Client: How does this starting nanobody sit on its target, the TnpV protein from Vagococcus?

Target sequence: MEHSQLSVYETFNQISSSEEATIYWGKYGRLALSCLKEQAPDVYVKLVMTNKLTPWVHETNEWLTAHRLRLLNKALDAAPLPKEASIKEIADHHIKISASLEETITMELINKIQTTSFVSP

Starting nanobody: QVQLVESGGGLVRTGGSLRLSCAASGSDANFGSMKWYRQAPGLQREWIATISPLGKTEYASSVEGRFTGSRENEETVYLYLNNLEPEDTAVYYCEVRFFLTGTDYWGQGTQVTVSS

Here is the predicted structure of the unmutated complex.
């Protein structure tokens, strides 16, 4: 039997394929996990090793979902449609806002992951 | 710095009601789930309720049906204590998890005393 000397990258790859199979993601949980693995793989490994990944994913999904609602309300207040707007105009407006919100949320999440000190003593 | 302030405790008779409040403050409004705990004299701290960022609630079986949690906003939650009994006498604590880091912050607690 060989004793493996695993690097952070090798441990990361083994954990990623195994632990993710057991986690319920949620819409923003999938985004958060993808962003965490890409931007801070050492933090990802630490969360798995300390049994904190699942609660982190669930909490992040719930927070981002609530945050999206706050951003949506702000965007609609800032850009109201005229009362005479057609059904098509209303739908196009919401599609445009929704796409912009998803971009904003993704960029905010990446920035927060890059600037946040995780699991600090 | 994050601060949590519980309030609304006091002395009530059996069968009475109270509303507890927990207000979180800090430089950044990144608060996740907010939870209620209590600790009776000589006992271990007991989880009693969780209120998620979306306002979803979960309760310990010991209080389900009698206590109701609600969330006013990202920083503020309430716990409505109904049909209080002497066994509900405890210090009630609020805990908040800071978004992303998962760091937990605790308040100083508010005393609830239920007289017979």
């Amino acid at each position: 039997m060989e004793h493996s000397q695993l690097s952070v990258y090798e441990t990361f790859n083994q954990i990623s394929s195994s632990e993710e199979a057991t986690i319920y993601w949620g819409k923003y949980g999938r985004l958060a996990l993808s962003c965490l693995k890409e931007q801070a793989p050492d933090v990802y490994v630490k969360l798995v090793m300390t049994n904190k990944l699942t609660p982190w994913v669930h909490e992040t999904n719930e927070w981002l979902t609530a945050h999206r609602l706050r951003l949506l309300n702000k965007a609609l207040d800032a850009a109201p449609l005229p009362k005479e707007a057609s059904i098509k105009e209303i739908a196009d407006h919401h599609i445009k806002i929704s796409a912009s919100l998803e971009e904003t949320i993704t960029m905010e999440l990446i920035n927060k992951i890059q600037t946040t000190s995780f699991v600090s003593p | 710095q994050v601060q949590l302030v519980e309030s609304g405790g006091g002395l009530v008779r059996t069968g009475g009601s109270l509303r507890l409040s927990c207000a979180a403050s800090g430089s950044d409004a990144n608060f996740g789930s907010m939870k209620w705990y209590r600790q009776a004299p000589g006992l271990q701290r007991e989880w009693i309720a969780t209120i998620s960022p979306l306002g979803k609630t979960e309760y310990a079986s010991s209080v389900e049906g009698r206590f109701t949690g609600s969330r006013e906003n990202e920083e503020t939650v309430y716990l409505y204590l109904n049909n209080l009994e002497p066994e509900d006498t405890a210090v009630y604590y609020c805990e908040v998890r800071f978004f992303l880091t998962g760091t937990d912050y605790w308040g100083q607690g508010t005393q609830v005393t239920v007289s017979s």

Consultant: It lies across a mostly helical surface. In CDR1, S33 hydrogen-bonds to target E59. In CDR2, S52 and K56 engage target E62, while P53 and L54 cover E62, W63, T65 and A66. CDR3 contributes R97, F99 and L100, and framework E74 reaches target W63 and R70. Numbering is sequential along each chain. All structures and outcomes here are computed, not measured.

Client: What does S33P/F99P do?

Consultant: It scores below the start, with no reliable pose. Proline removes S33's side-chain hydrogen bond to target E59 and the F99 ring that lay against target T60, W63, L64 and K112. Either substitution could be responsible.

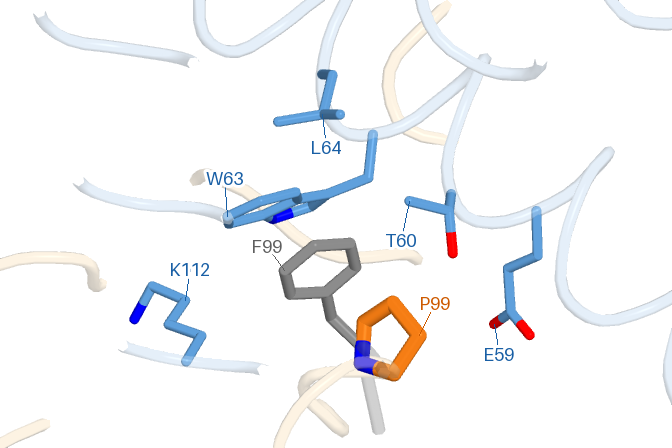
F99P near target E59, T60, W63, L64 and K112, with the old side chain gray, the new orange and the target blue. Throughout, dashed lines are the polar contacts of just the one model drawn; the discussion ignores those that don't recur across predictions.

Client: And G32S?

Consultant: It is predicted to be harmful, and the placement becomes uncertain. G32 only grazes target E59 and W63, so CDR1 may need glycine's small size or backbone freedom.

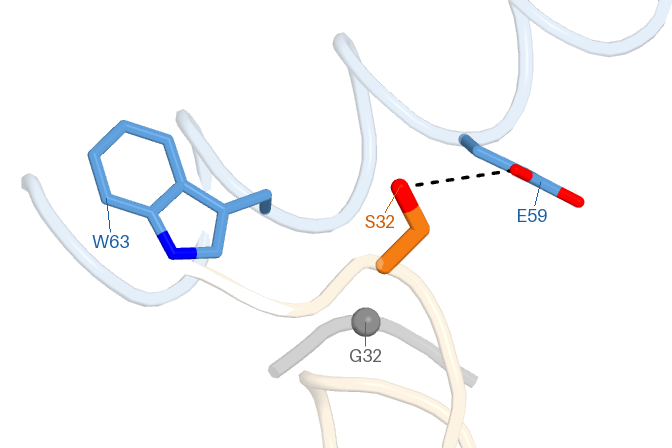
G32S beside target E59 and W63.

Client: What about G32H/R97Y/L100P?

Consultant: That mutant is inferior by the score and has no dependable pose. Besides replacing the glycine, it removes a positive charge beside target E59 and puts proline where L100's backbone hydrogen-bonds to target W56. The effects cannot be separated.

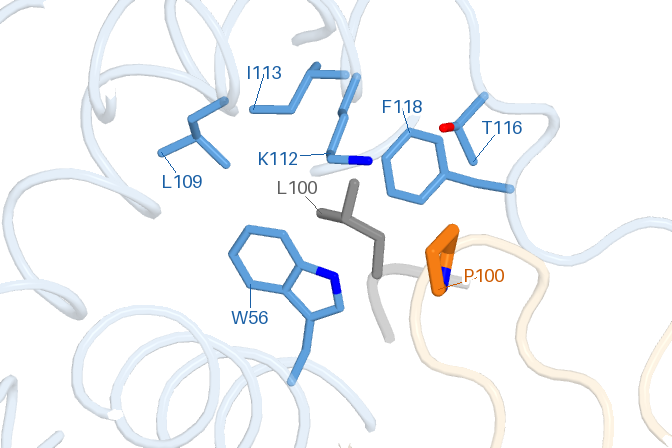
L100P laid onto the earlier pose, near target W56, K112 and F118.

Client: How does F99R fare?

Consultant: It scores below the start, again without a settled pose. A charged side chain probably suits the hydrophobic patch around target W63 and L64 poorly, especially with K112 nearby.

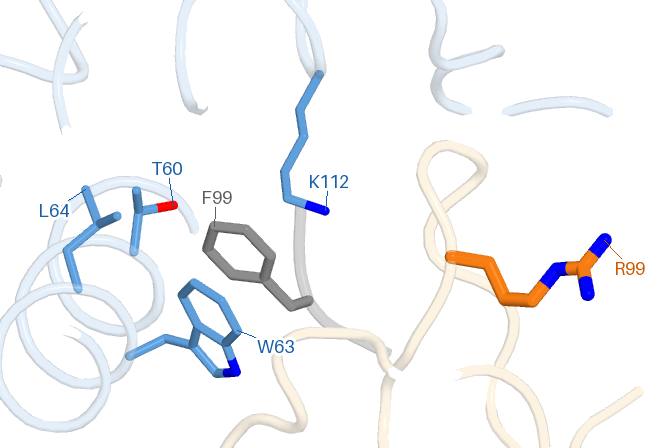
F99R laid onto the earlier pose, among target T60, W63, L64 and K112.

Client: What happens with S52N?

Consultant: It scores above the start and becomes the running best. Asparagine keeps the hydrogen bond to target E62 and also packs against it. Binder R97 gains a salt bridge to target E59, while K56 loses its bridge to E62 and S33 its backbone bond to E59. The benefit may come from this whole rearrangement.

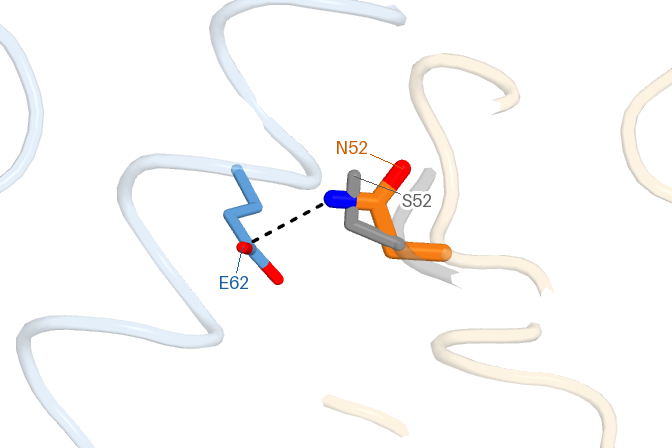
S52N next to target E62.

Client: And A29S on top of that?

Consultant: It is predicted to be helpful and is kept. Alanine had no steady contact in this CDR1 position and serine merely brushes target W63, so the contacts hardly explain the gain.

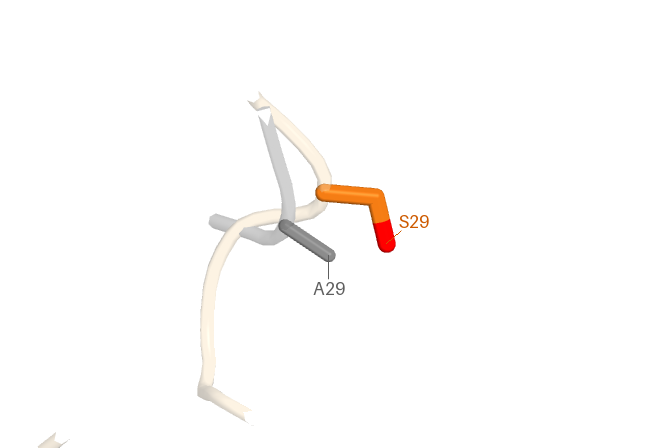
A29S, with no target residue close enough to draw.

Client: What about F99V/G102L in CDR3?

Consultant: The pair is superior by the score, and both carry forward. Valine keeps contact with target T60 and W63 and adds E59. Leucine reaches target K52 and W56, where glycine offered nothing. Binder N30 also settles against target W63, and L100 against W56. Broader nonpolar coverage plausibly helps, though neither substitution is isolated.

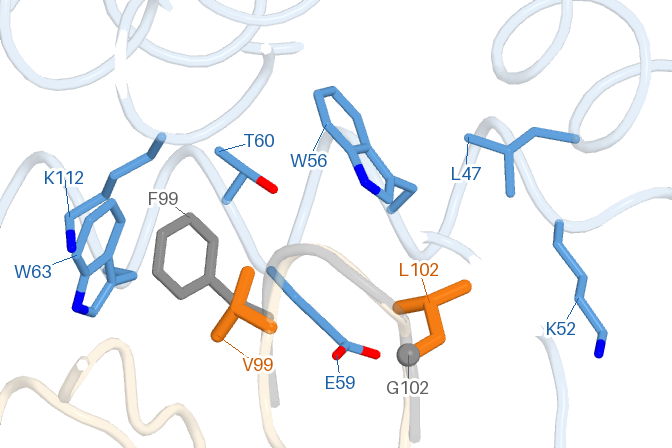
F99V/G102L with target K52, W56, E59, T60 and W63.

Client: How does L100H compare?

Consultant: It scores far below the running best. The backbone bond to target W56 and contact with K112 survive, but packing against W56 goes. The more polar histidine may be a poor substitute for leucine in these largely nonpolar surroundings.

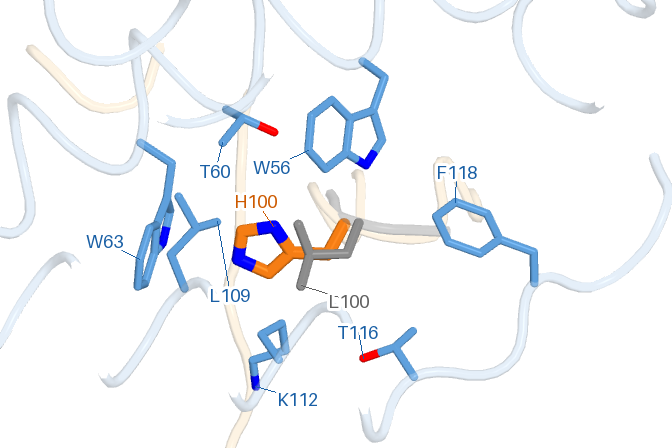
L100H near target W56, K112 and F118.

Client: And D104N?

Consultant: It is predicted to be harmless but no better, so D104 stays. Neither side chain at this CDR3 position holds a target contact, and the charge seems unimportant.

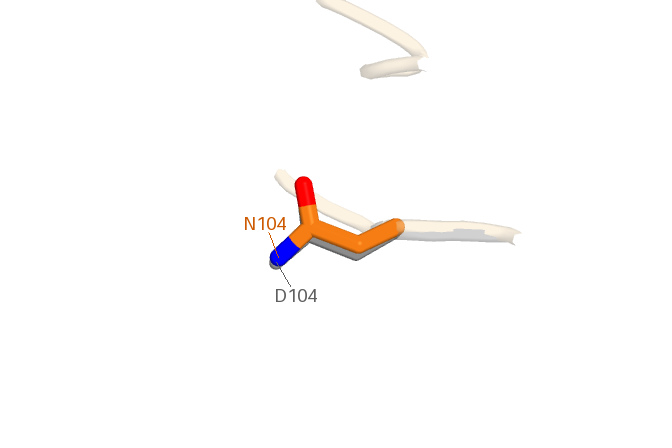
D104N, with no target residue within drawing range.

Client: What does V99D do?

Consultant: It is predicted to be very harmful, leaving no trustworthy pose. Valine rested on target E59, T60 and W63. Aspartate would probably be costly to bury there and be repelled by E59.

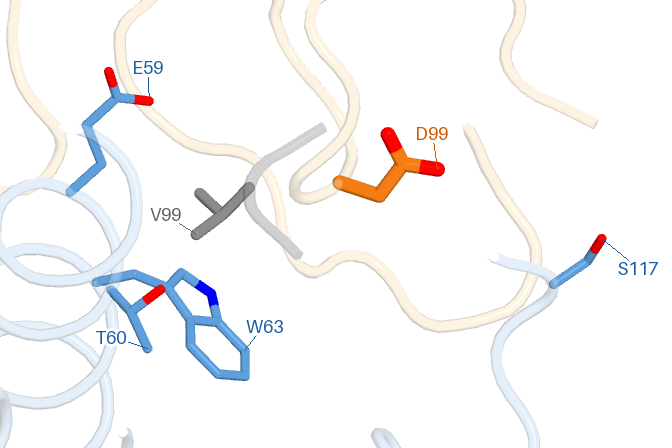
V99D laid onto the earlier pose, near target E59, T60 and W63.

Client: What about P53A/L54V in CDR2?

Consultant: By the score it is far inferior. Alanine still meets target E62 and W63, and valine keeps T65 and A66 while adding E62, but binder N30 leaves W63. The smaller side chains may fit less snugly, or the loop may miss proline's rigidity; the contacts alone explain little.

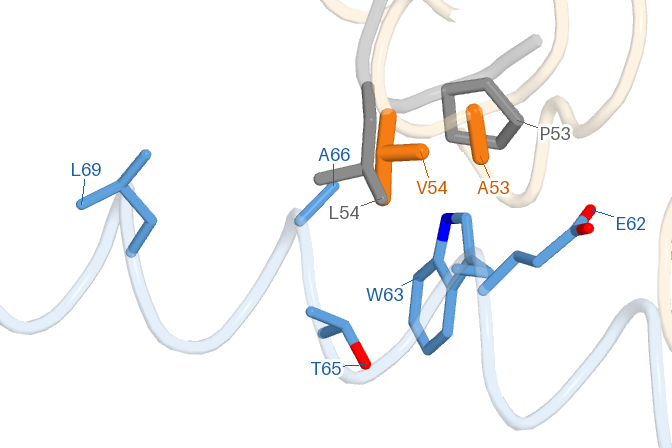
P53A/L54V against target E62, W63, T65 and A66.

Client: And S33P/T57V/V99P?

Consultant: This mutant scores far below the running best. Position 33 shifts from grazing target E62 to grazing E59, and 57 stays clear of the target. P99 keeps target E59 and W63 but loses T60, and binder E74 loses its hydrogen bond to W63. Proline may distort CDR3, though that is not isolated.

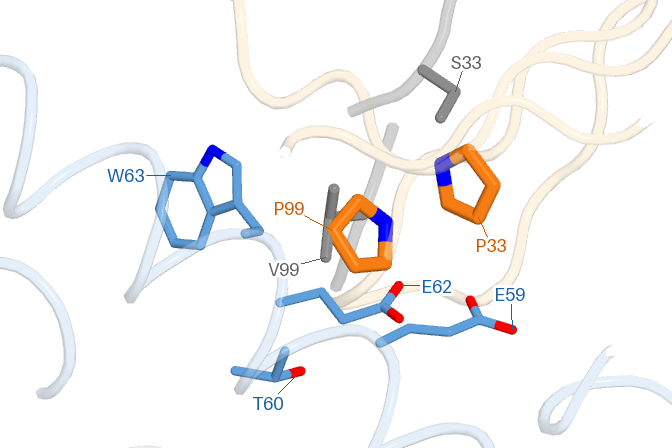
S33P/V99P with target E59, T60, E62 and W63.

Client: What does T57V do alone?

Consultant: It scores level with the running best and is not kept. This CDR2 position makes no steady contact either way, which points to one or both prolines as the cause of the previous drop.

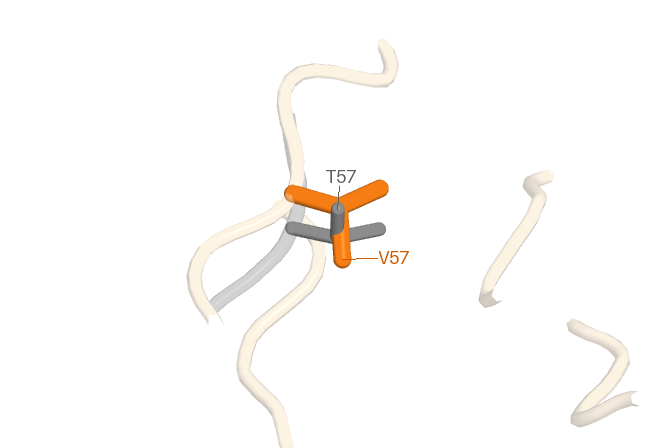
T57V, with no target residue near enough to show.

Client: How about L100F?

Consultant: It is predicted to be neutral, so leucine stays. Phenylalanine retains the backbone bond to target W56 and contact with K112, trading W56 packing for T60 and W63, while binder V99 loses E59. A ring evidently fits, so histidine's trouble was more likely polarity than size.

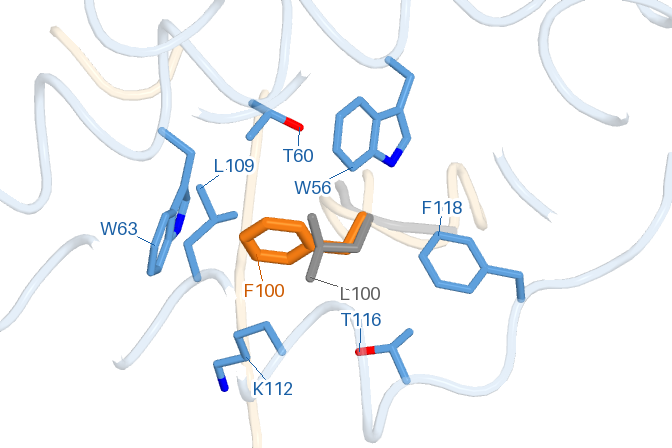
L100F near target W56, T60, W63 and K112.

Client: What happens with S33P/F98N/V99W?

Consultant: It scores above the running best, and all three substitutions carry forward. P33 now rests on target E59, and position 98 still makes no steady contact. W99 covers valine's partners and extends to target L109 and K112. Binder L100 gives up packing on target W56 for T116 and F118, while N30 and E74 lose their W63 contacts. No single substitution can take the credit, but proline at 33 is tolerated here despite appearing in weaker mutants.

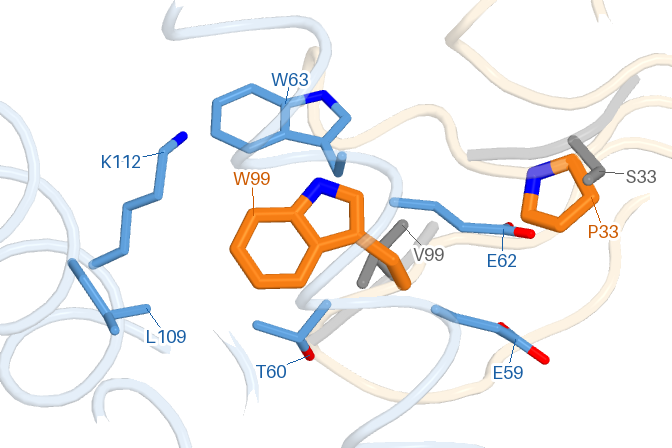
S33P/V99W with target E59, T60, W63, L109 and K112.

Client: And W99F from there?

Consultant: The score is about the same, so tryptophan stays. Phenylalanine keeps target E59, T60 and W63 but lets go of L109 and K112, while binder L100 regains packing on W56. Tryptophan's extra reach therefore looks dispensable.

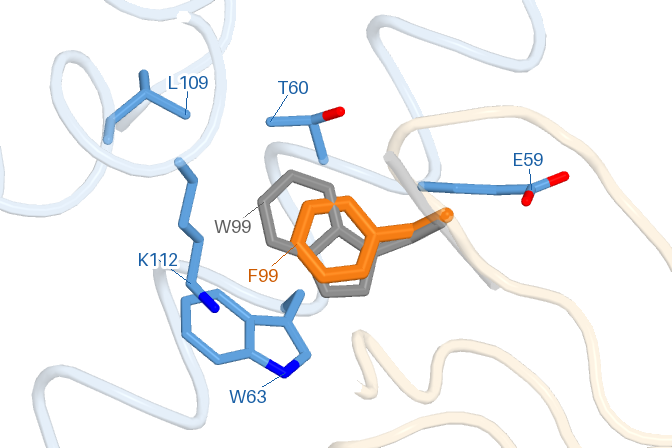
W99F among target E59, T60, W63, L109 and K112.

Client: What about N52Y/W99Q/L100T?

Consultant: It is far inferior by the score, with no convincing pose. Bulky tyrosine replaces the asparagine bonded to target E62, and polar side chains replace the hydrophobic pair covering target W63, K112 and F118. Any of these could contribute.

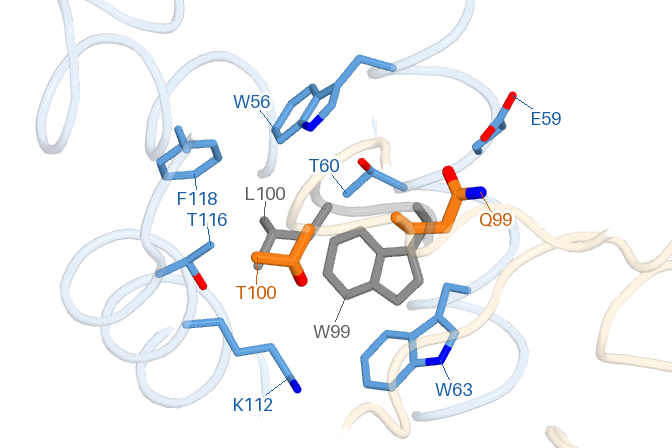
W99Q/L100T laid onto the earlier pose, near target W56, W63, K112 and F118.

Client: Which design is best overall?

Consultant: The one carrying A29S/S33P/S52N/F98N/F99W/G102L relative to the start. It scores far above the start, with a confidently predicted interface.

Final nanobody: QVQLVESGGGLVRTGGSLRLSCAASGSDSNFGPMKWYRQAPGLQREWIATINPLGKTEYASSVEGRFTGSRENEETVYLYLNNLEPEDTAVYYCEVRNWLTLTDYWGQGTQVTVSS

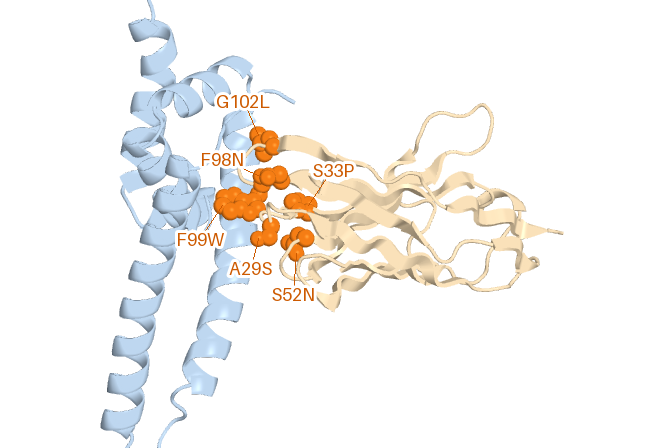
The final complex, with the target pale blue, the binder pale orange and side chains that differ from the start as orange spheres.

Client: So what does this target want from a binder?

Consultant: The predictions favor a hydrophobic CDR3 with polar partners around it. Binder position 99 covers target E59, T60 and W63, best with tryptophan or phenylalanine, though valine also serves. Position 100 suits leucine or phenylalanine, with its backbone bonded to target W56, and leucine at 102 covers target K52 and W56.

In CDR2, they favor asparagine at 52 for target E62, and keeping P53 and L54 against target W63, T65 and A66. Binder R97 and E74 form salt bridges to target E59 and R70, while N30 hydrogen-bonds to K112 and P33 rests on E59. Positions 57 and 104 seem indifferent to the substitutions tried.

The predictions argue against charge at 99, histidine at 100, replacing G32 and shrinking 53 and 54 together. Proline at 99 is also suspect, although it appears only alongside other substitutions.